The binder covers a mostly helical surface of a Streptomyces MazG nucleotide pyrophosphohydrolase domain-containing protein, where exposed leucines lie between acidic side chains. It is a 66-residue minibinder, and each mutant is made from and compared with the best design so far, the incumbent. All structures and effects described here are predictions from models, and none has been checked by experiment.

Target sequence: MQDEAWNCVERLRTWLDENAVQASDSDVRLLRVLKIGEEFGEVAEALHGVMGANPRKGASHTWDDVNKELCDVIVTGMVALASCTPDARKLLDERLRHLVDRVLPPGDGTGADVV

Starting binder: SITFKEAIDEIQSKEDETSDIGKKIVLDILKQFAERAKKDGADNATAERIRNIAKEVLNWPKGTPF

Co-folded model of the target and the binder:
């Protein structure tokens, strides 16, 4: 599952490289990282729709729409990370472990005590 | 090349023109990059680079796969 996800991310990154506009490698990485912000805008649109703040439409979105947009943010983040380092999976794993160790108390069955 | 004031004003104008929330977020980030670079004494080539990145953001197709 995890290896399959990163394999799909690498295929998406390769597709983007083949379809990228003419820009320097450092500017391409900047743009891919900045894309995360644009994808969060889609989360914001879905949240607005869940609130039903548009009186002409009522609740135009559901929490399922929000979940879909959250997935797009996650994938966009993975593509951006893979564009910046050949070690994206390892780095994400290490960061998750680090955050668990920082946030969760020892011995609660999560984090650093897992092999 | 353009000055930091010109770059910042252009980015702000484009942010005001777009209705796309995500692009507004990114353009605001780029405006902050330009303000910080100006404060740090970066040259106008940096201002031009940031303005050109903002132009690319405006060309992003709506509803791309990610």

The first mutant combines E15I and K23R. Binder E15, in helix 1, has no lasting contact with the target, while K23, in helix 2, rests against target E38. The pair is predicted to strengthen binding and is carried forward. I15 still makes no steady contact, but R23 adds a salt bridge to E38, and binder P65 now meets target E39. The bridge is a plausible cause, although this mutant alone cannot separate the two replacements.

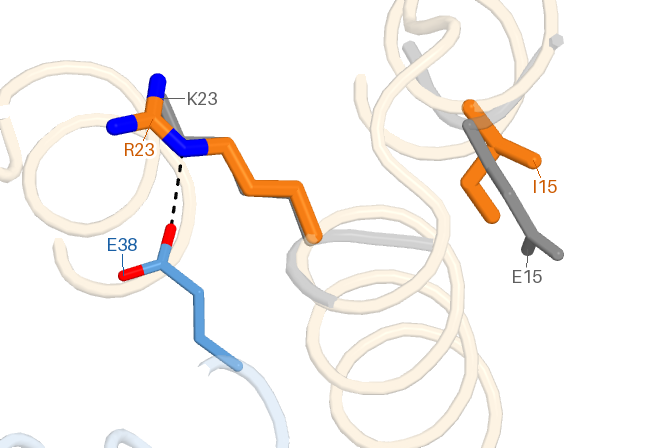
K23R and E15I with target E38, showing old side chains in gray, new ones in orange and target residues in blue. Each close-up shows one of several predicted models, with close polar atoms joined by dashes; the text goes by what most predictions agree on, which may be fewer bonds.

I53V shortens a helix 3 side chain that lies against target D27, L30 and L31. Predicted binding is reduced. Valine reaches only L30, and binder R49 loses its hydrogen bond to target S26 and its salt bridge to D27. Binder V26 also leaves target E38. New hydrogen bonds from binder E56 to the target backbone at A23 and S24 apparently do not compensate.

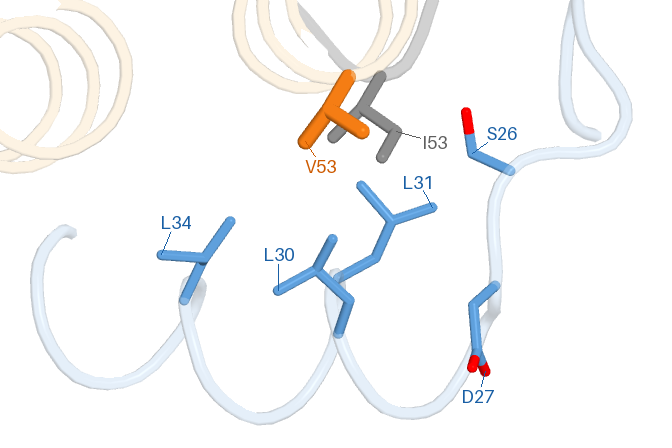
I53V with target S26, D27, L30, L31 and L34.

E17N removes a charge from helix 1, at a position with no regular partner on the target. The replacement is predicted to be neutral, and the incumbent stays. Asparagine finds no partner either, which probably explains the result.

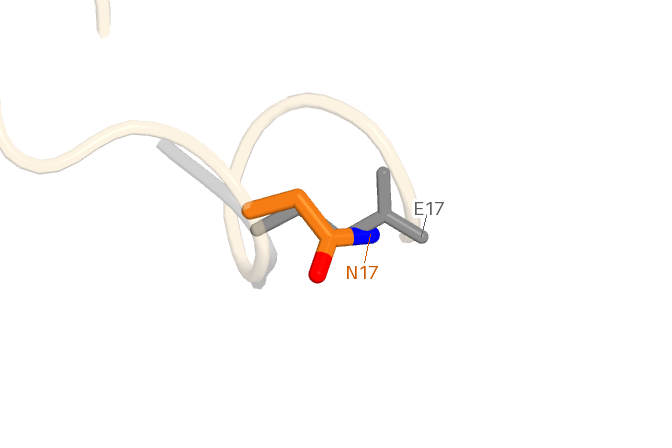
E17N, with no target residue near enough to draw.

K39A trims a helix 2 lysine that does not engage the target. Predicted binding is essentially unchanged, so K39 is retained. Alanine is likewise out of contact, and it generally suits a helix.

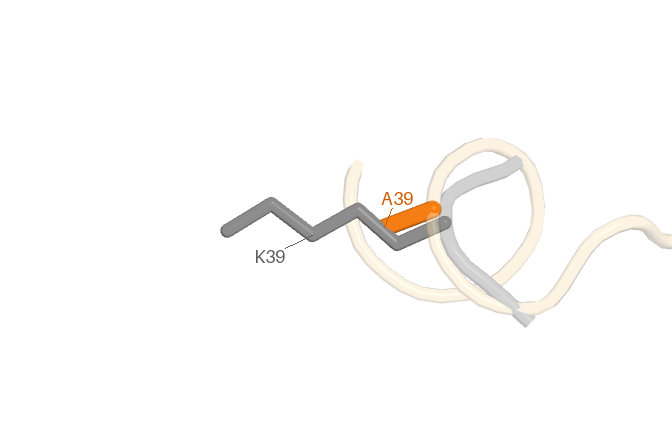
K39A, with no target residue within drawing range.

In helix 2, V26A cuts back a valine that sits against target L34, G37 and E38. This is computed to be strongly unfavorable. The mutant cannot be placed reliably on the target, so its contacts are unknown. Because G37 has no side chain, the binder may need to supply more bulk over it than alanine offers.

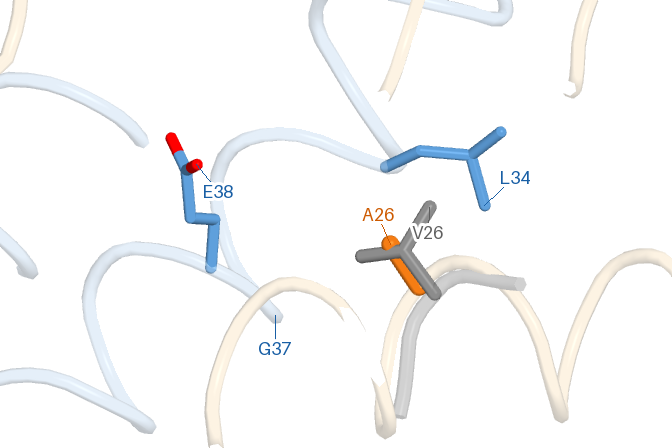
V26A with target L34, G37 and E38.

G22K puts a long, charged side chain on a helix 2 glycine that grazes target G37, E38 and G41. Predicted binding is sharply reduced, and no trustworthy arrangement of the complex emerges. Lysine might seem a good match for the nearby glutamates, but the two helices probably approach too closely to admit it.

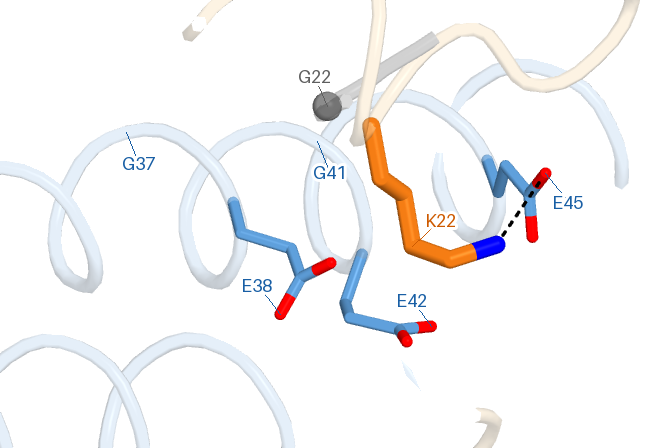
G22K with target G37, E38, G41, E42 and E45.

F66E replaces the binder's C-terminal residue, whose ring lies on target L16, V75 and V79. It is predicted to be highly deleterious, leaving the binding mode unresolved. A carboxylate is likely unwelcome on this nonpolar patch, and it may also be repelled by target E39, which adjoins binder P65.

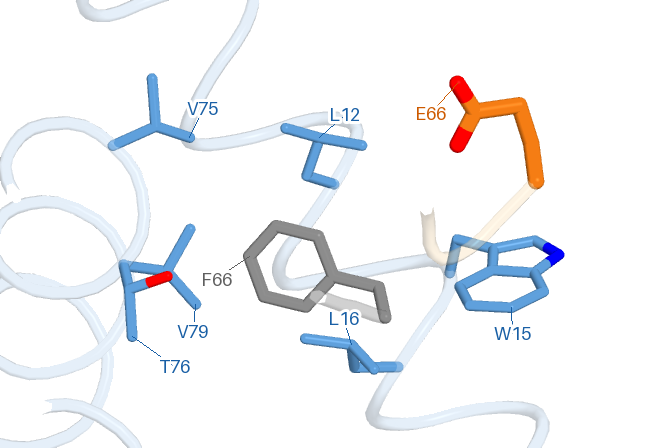
F66E laid onto the earlier design's pose, with target L12, W15, L16, V75, T76 and V79.

The next mutant pairs V57R in helix 3 with P61D in the following loop. V57 only brushes target L31, as P61 does target K35. Together they are predicted to weaken binding greatly, and the complex has no dependable model. A charge beside L31 or the loss of proline's rigidity could be responsible, but the effects cannot be told apart.

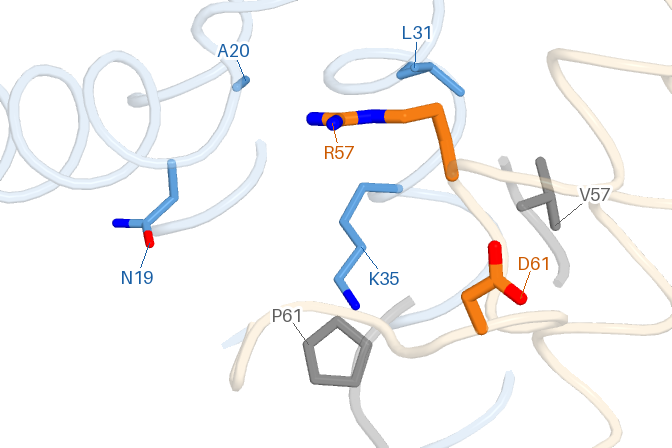
V57R and P61D with target N19, A20, L31 and K35.

F66Y adds a hydroxyl to the terminal ring that contacts target L16, V75 and V79. By the score it is about level with the incumbent, which keeps F66. Tyrosine holds L16 and V79 but not V75, and binder I53 loses touch with target L30. The patch seems to accept either ring.

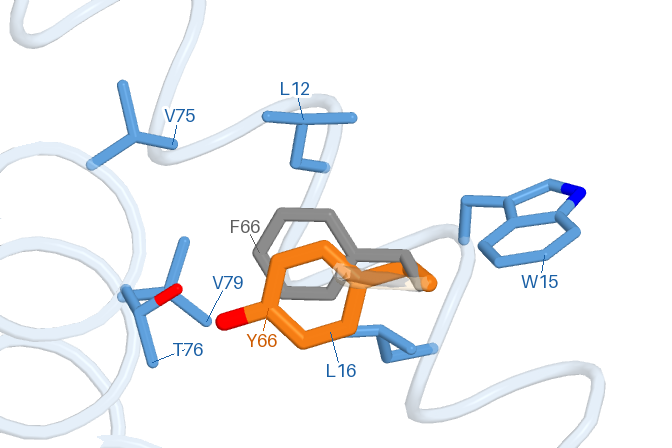
F66Y with target L12, W15, L16, V75, T76 and V79.

R23A removes the arginine that lies along target E38 and pairs with its charge. The mutant is inferior by the score. Alanine hardly reaches E38, so the lost salt bridge and packing are the likely cost.

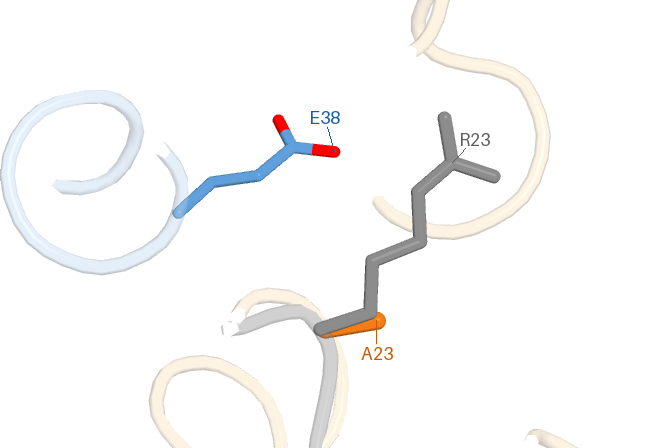
R23A with target E38.

V26N and I53L come together, changing the valine over target L34, G37 and E38 and the isoleucine over target D27, L30 and L31. The combination is computed to be neutral and is not kept. L53 has the same partners as before. N26 still covers L34 and G37 and adds a hydrogen bond to the L34 backbone. Elsewhere, binder I21 gains target G41 and A44, and binder K62 forms a salt bridge with target E42. Asparagine may fill space that alanine leaves empty, although one replacement could be masking the other's effect.

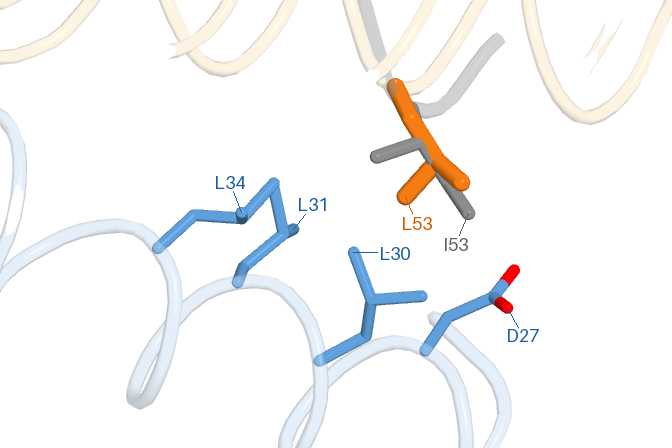
I53L with target D27, L30, L31 and L34.

E56I exchanges a helix 3 glutamate that leans on target V21 and L31 for a branched hydrocarbon. Predicted binding is improved, and this mutant becomes the incumbent. Isoleucine touches the same residues, so the gain probably comes from chemistry: it covers these nonpolar side chains without the cost of drawing a charge away from water.

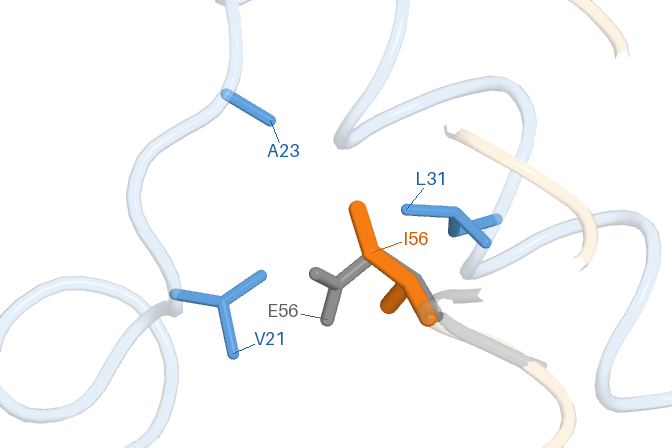
E56I with target V21, A23 and L31.

R23K restores the starting lysine in place of the arginine bridged to target E38. It is predicted to weaken binding. Lysine makes only glancing contact with E38, and the binder's tail shifts, with P65 leaving target E39 and F66 trading target V79 for L12. Since I15 is present in both designs, this comparison isolates a benefit of arginine, whose longer side chain and broad guanidinium group may meet the carboxylate more easily.

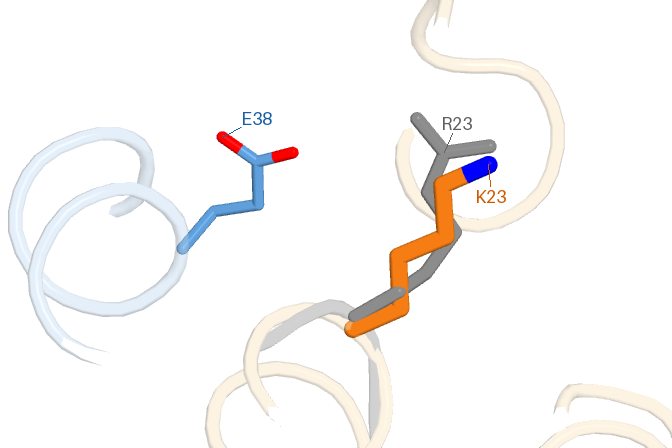
R23K with target E38.

I21V and W60L both reduce side-chain size. I21, in helix 2, touches target E45, while the loop residue W60 spreads across target L31, L34, K35 and E38. This mutant is far inferior by the score. Binder V21 contacts target G41 instead, and L60 merely skims target V21 and L31. Binder K62 gains a salt bridge to target E42, while P65 loses target E39. Losing the wide indole surface is the likeliest cause, but neither replacement is tested alone.

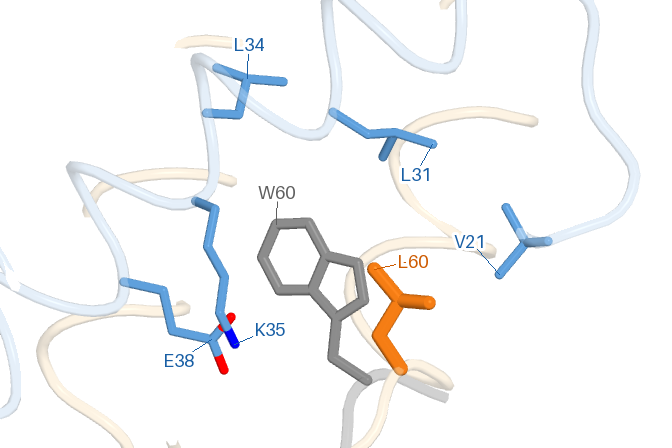
W60L with target V21, L31, L34, K35 and E38.

I53V is tried again, now alongside I56, with the isoleucine still resting on target D27, L30 and L31. It is computed to be unfavorable. This time valine keeps both leucines and loses only D27, suggesting that isoleucine's extra carbon matters even when the rest of the interface holds.

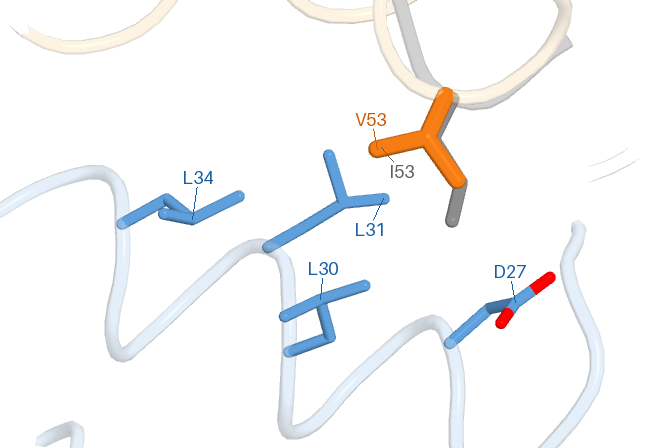
I53V with target D27, L30, L31 and L34.

D20S changes an aspartate in the loop before helix 2, close to target E38 and E42. The replacement is predicted to be beneficial and joins the incumbent. Serine lightly touches target E42 and E45, while binder I21 gains contact with target G41 and a hydrogen bond from its own backbone to E45. Relief of repulsion between like charges probably lets this segment settle closer.

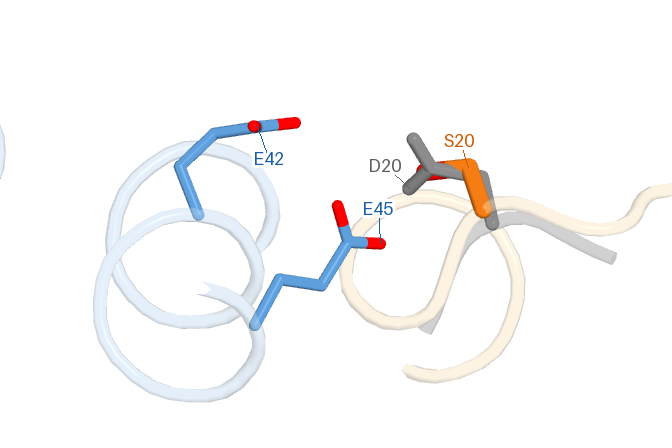
D20S with target E42 and E45.

F66K substitutes a flexible, positive side chain for the ring on target L16, V75 and V79. Predicted binding is about the same, and F66 stays. Lysine leaves the patch to lie against target K35, and binder P65 loses target E39 and D72. The contacts do not explain why this costs so little. The ring appears dispensable here, which points to negative charge as the trouble with F66E.

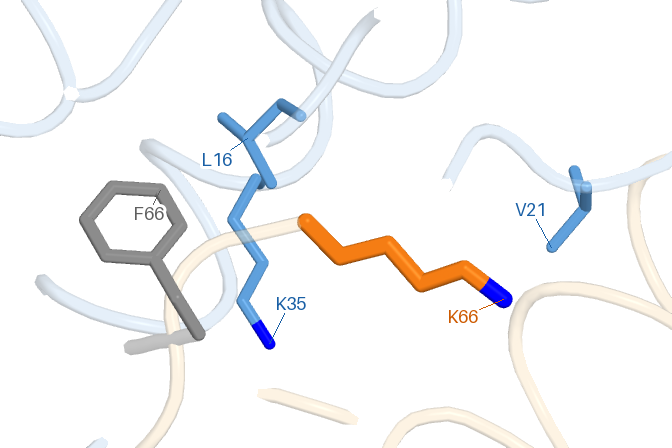
F66K with the old binder laid onto the new pose, showing target L16, V21 and K35.

G22Y and F33V both fall in helix 2, where G22 just meets target G37, E38 and G41 and F33 has marginal contact with target L30. The pair is predicted to be severely deleterious, and no convincing bound structure results. Crowding at position 22 would agree with G22K, though F33V may contribute too.

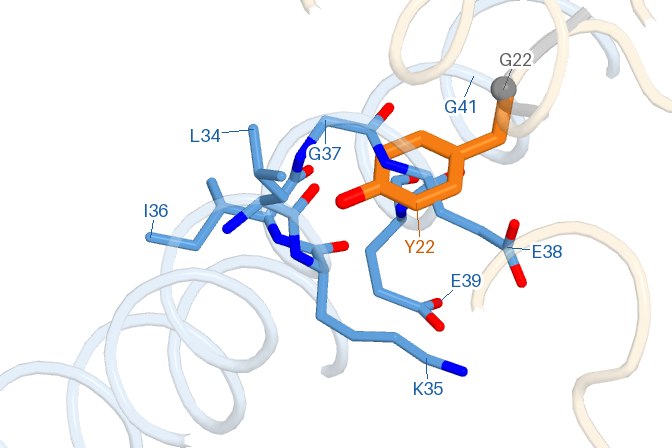
G22Y laid onto the earlier design's pose, with target residues including L34, G37, E38 and G41.

R49G removes the helix 3 side chain that forms a salt bridge with target D27. Predicted binding is greatly reduced. Glycine makes no persistent contact, and besides forfeiting the charge pair it may loosen the helix.

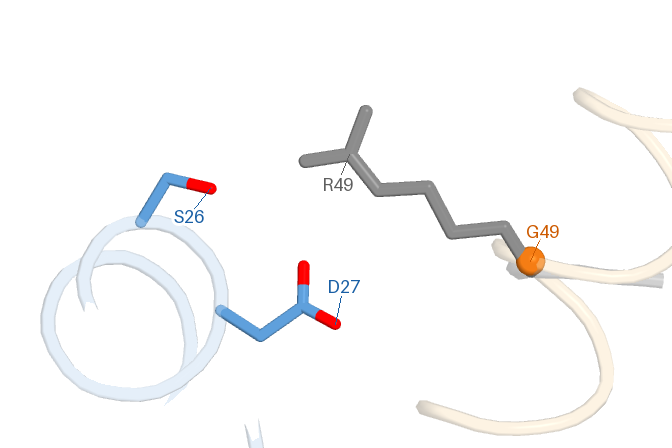
R49G with target S26 and D27.

The best design of the series carries E15I, D20S, K23R and E56I. Its predicted binding is much improved over the start, and its interface is modelled with confidence.

Final binder: SITFKEAIDEIQSKIDETSSIGRKIVLDILKQFAERAKKDGADNATAERIRNIAKIVLNWPKGTPF

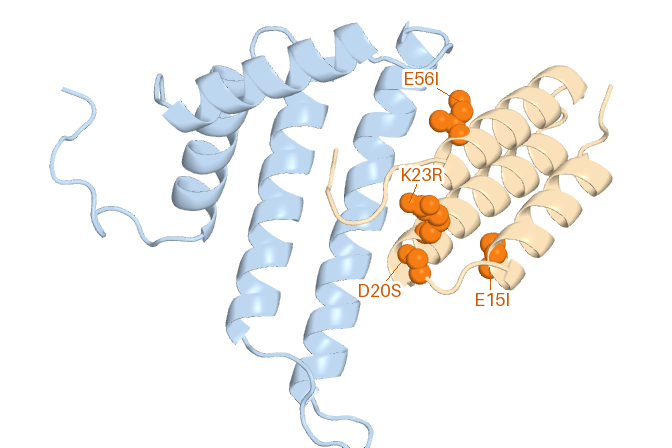
The whole final complex, with the target in pale blue, the binder in pale orange and side chains that differ from the start as orange spheres.

The predictions favor a binder that covers target L30, L31 and L34 with substantial nonpolar side chains. Binder V26, I29, L30, I53, I56 and W60 provide this cover. Isoleucine is preferred to valine at 53 and to glutamate at 56, and position 26 needs more than alanine, although N26 with L53 is tolerated. W60 and I21 are best retained, with the caveat that they are only changed together.

Around this center, the predictions favor arginines at binder positions 23 and 49, paired with target E38 and D27, and a small neutral residue at 20 beside the target's glutamates. Glycine appears to suit position 22, where the helices come close. Position 66 accepts phenylalanine, tyrosine or lysine, while the replacements tried at binder 17 and 39 make little difference. The features to avoid are acidic side chains at 20 and 66, bulk at 22, and shortened side chains over the target's leucines.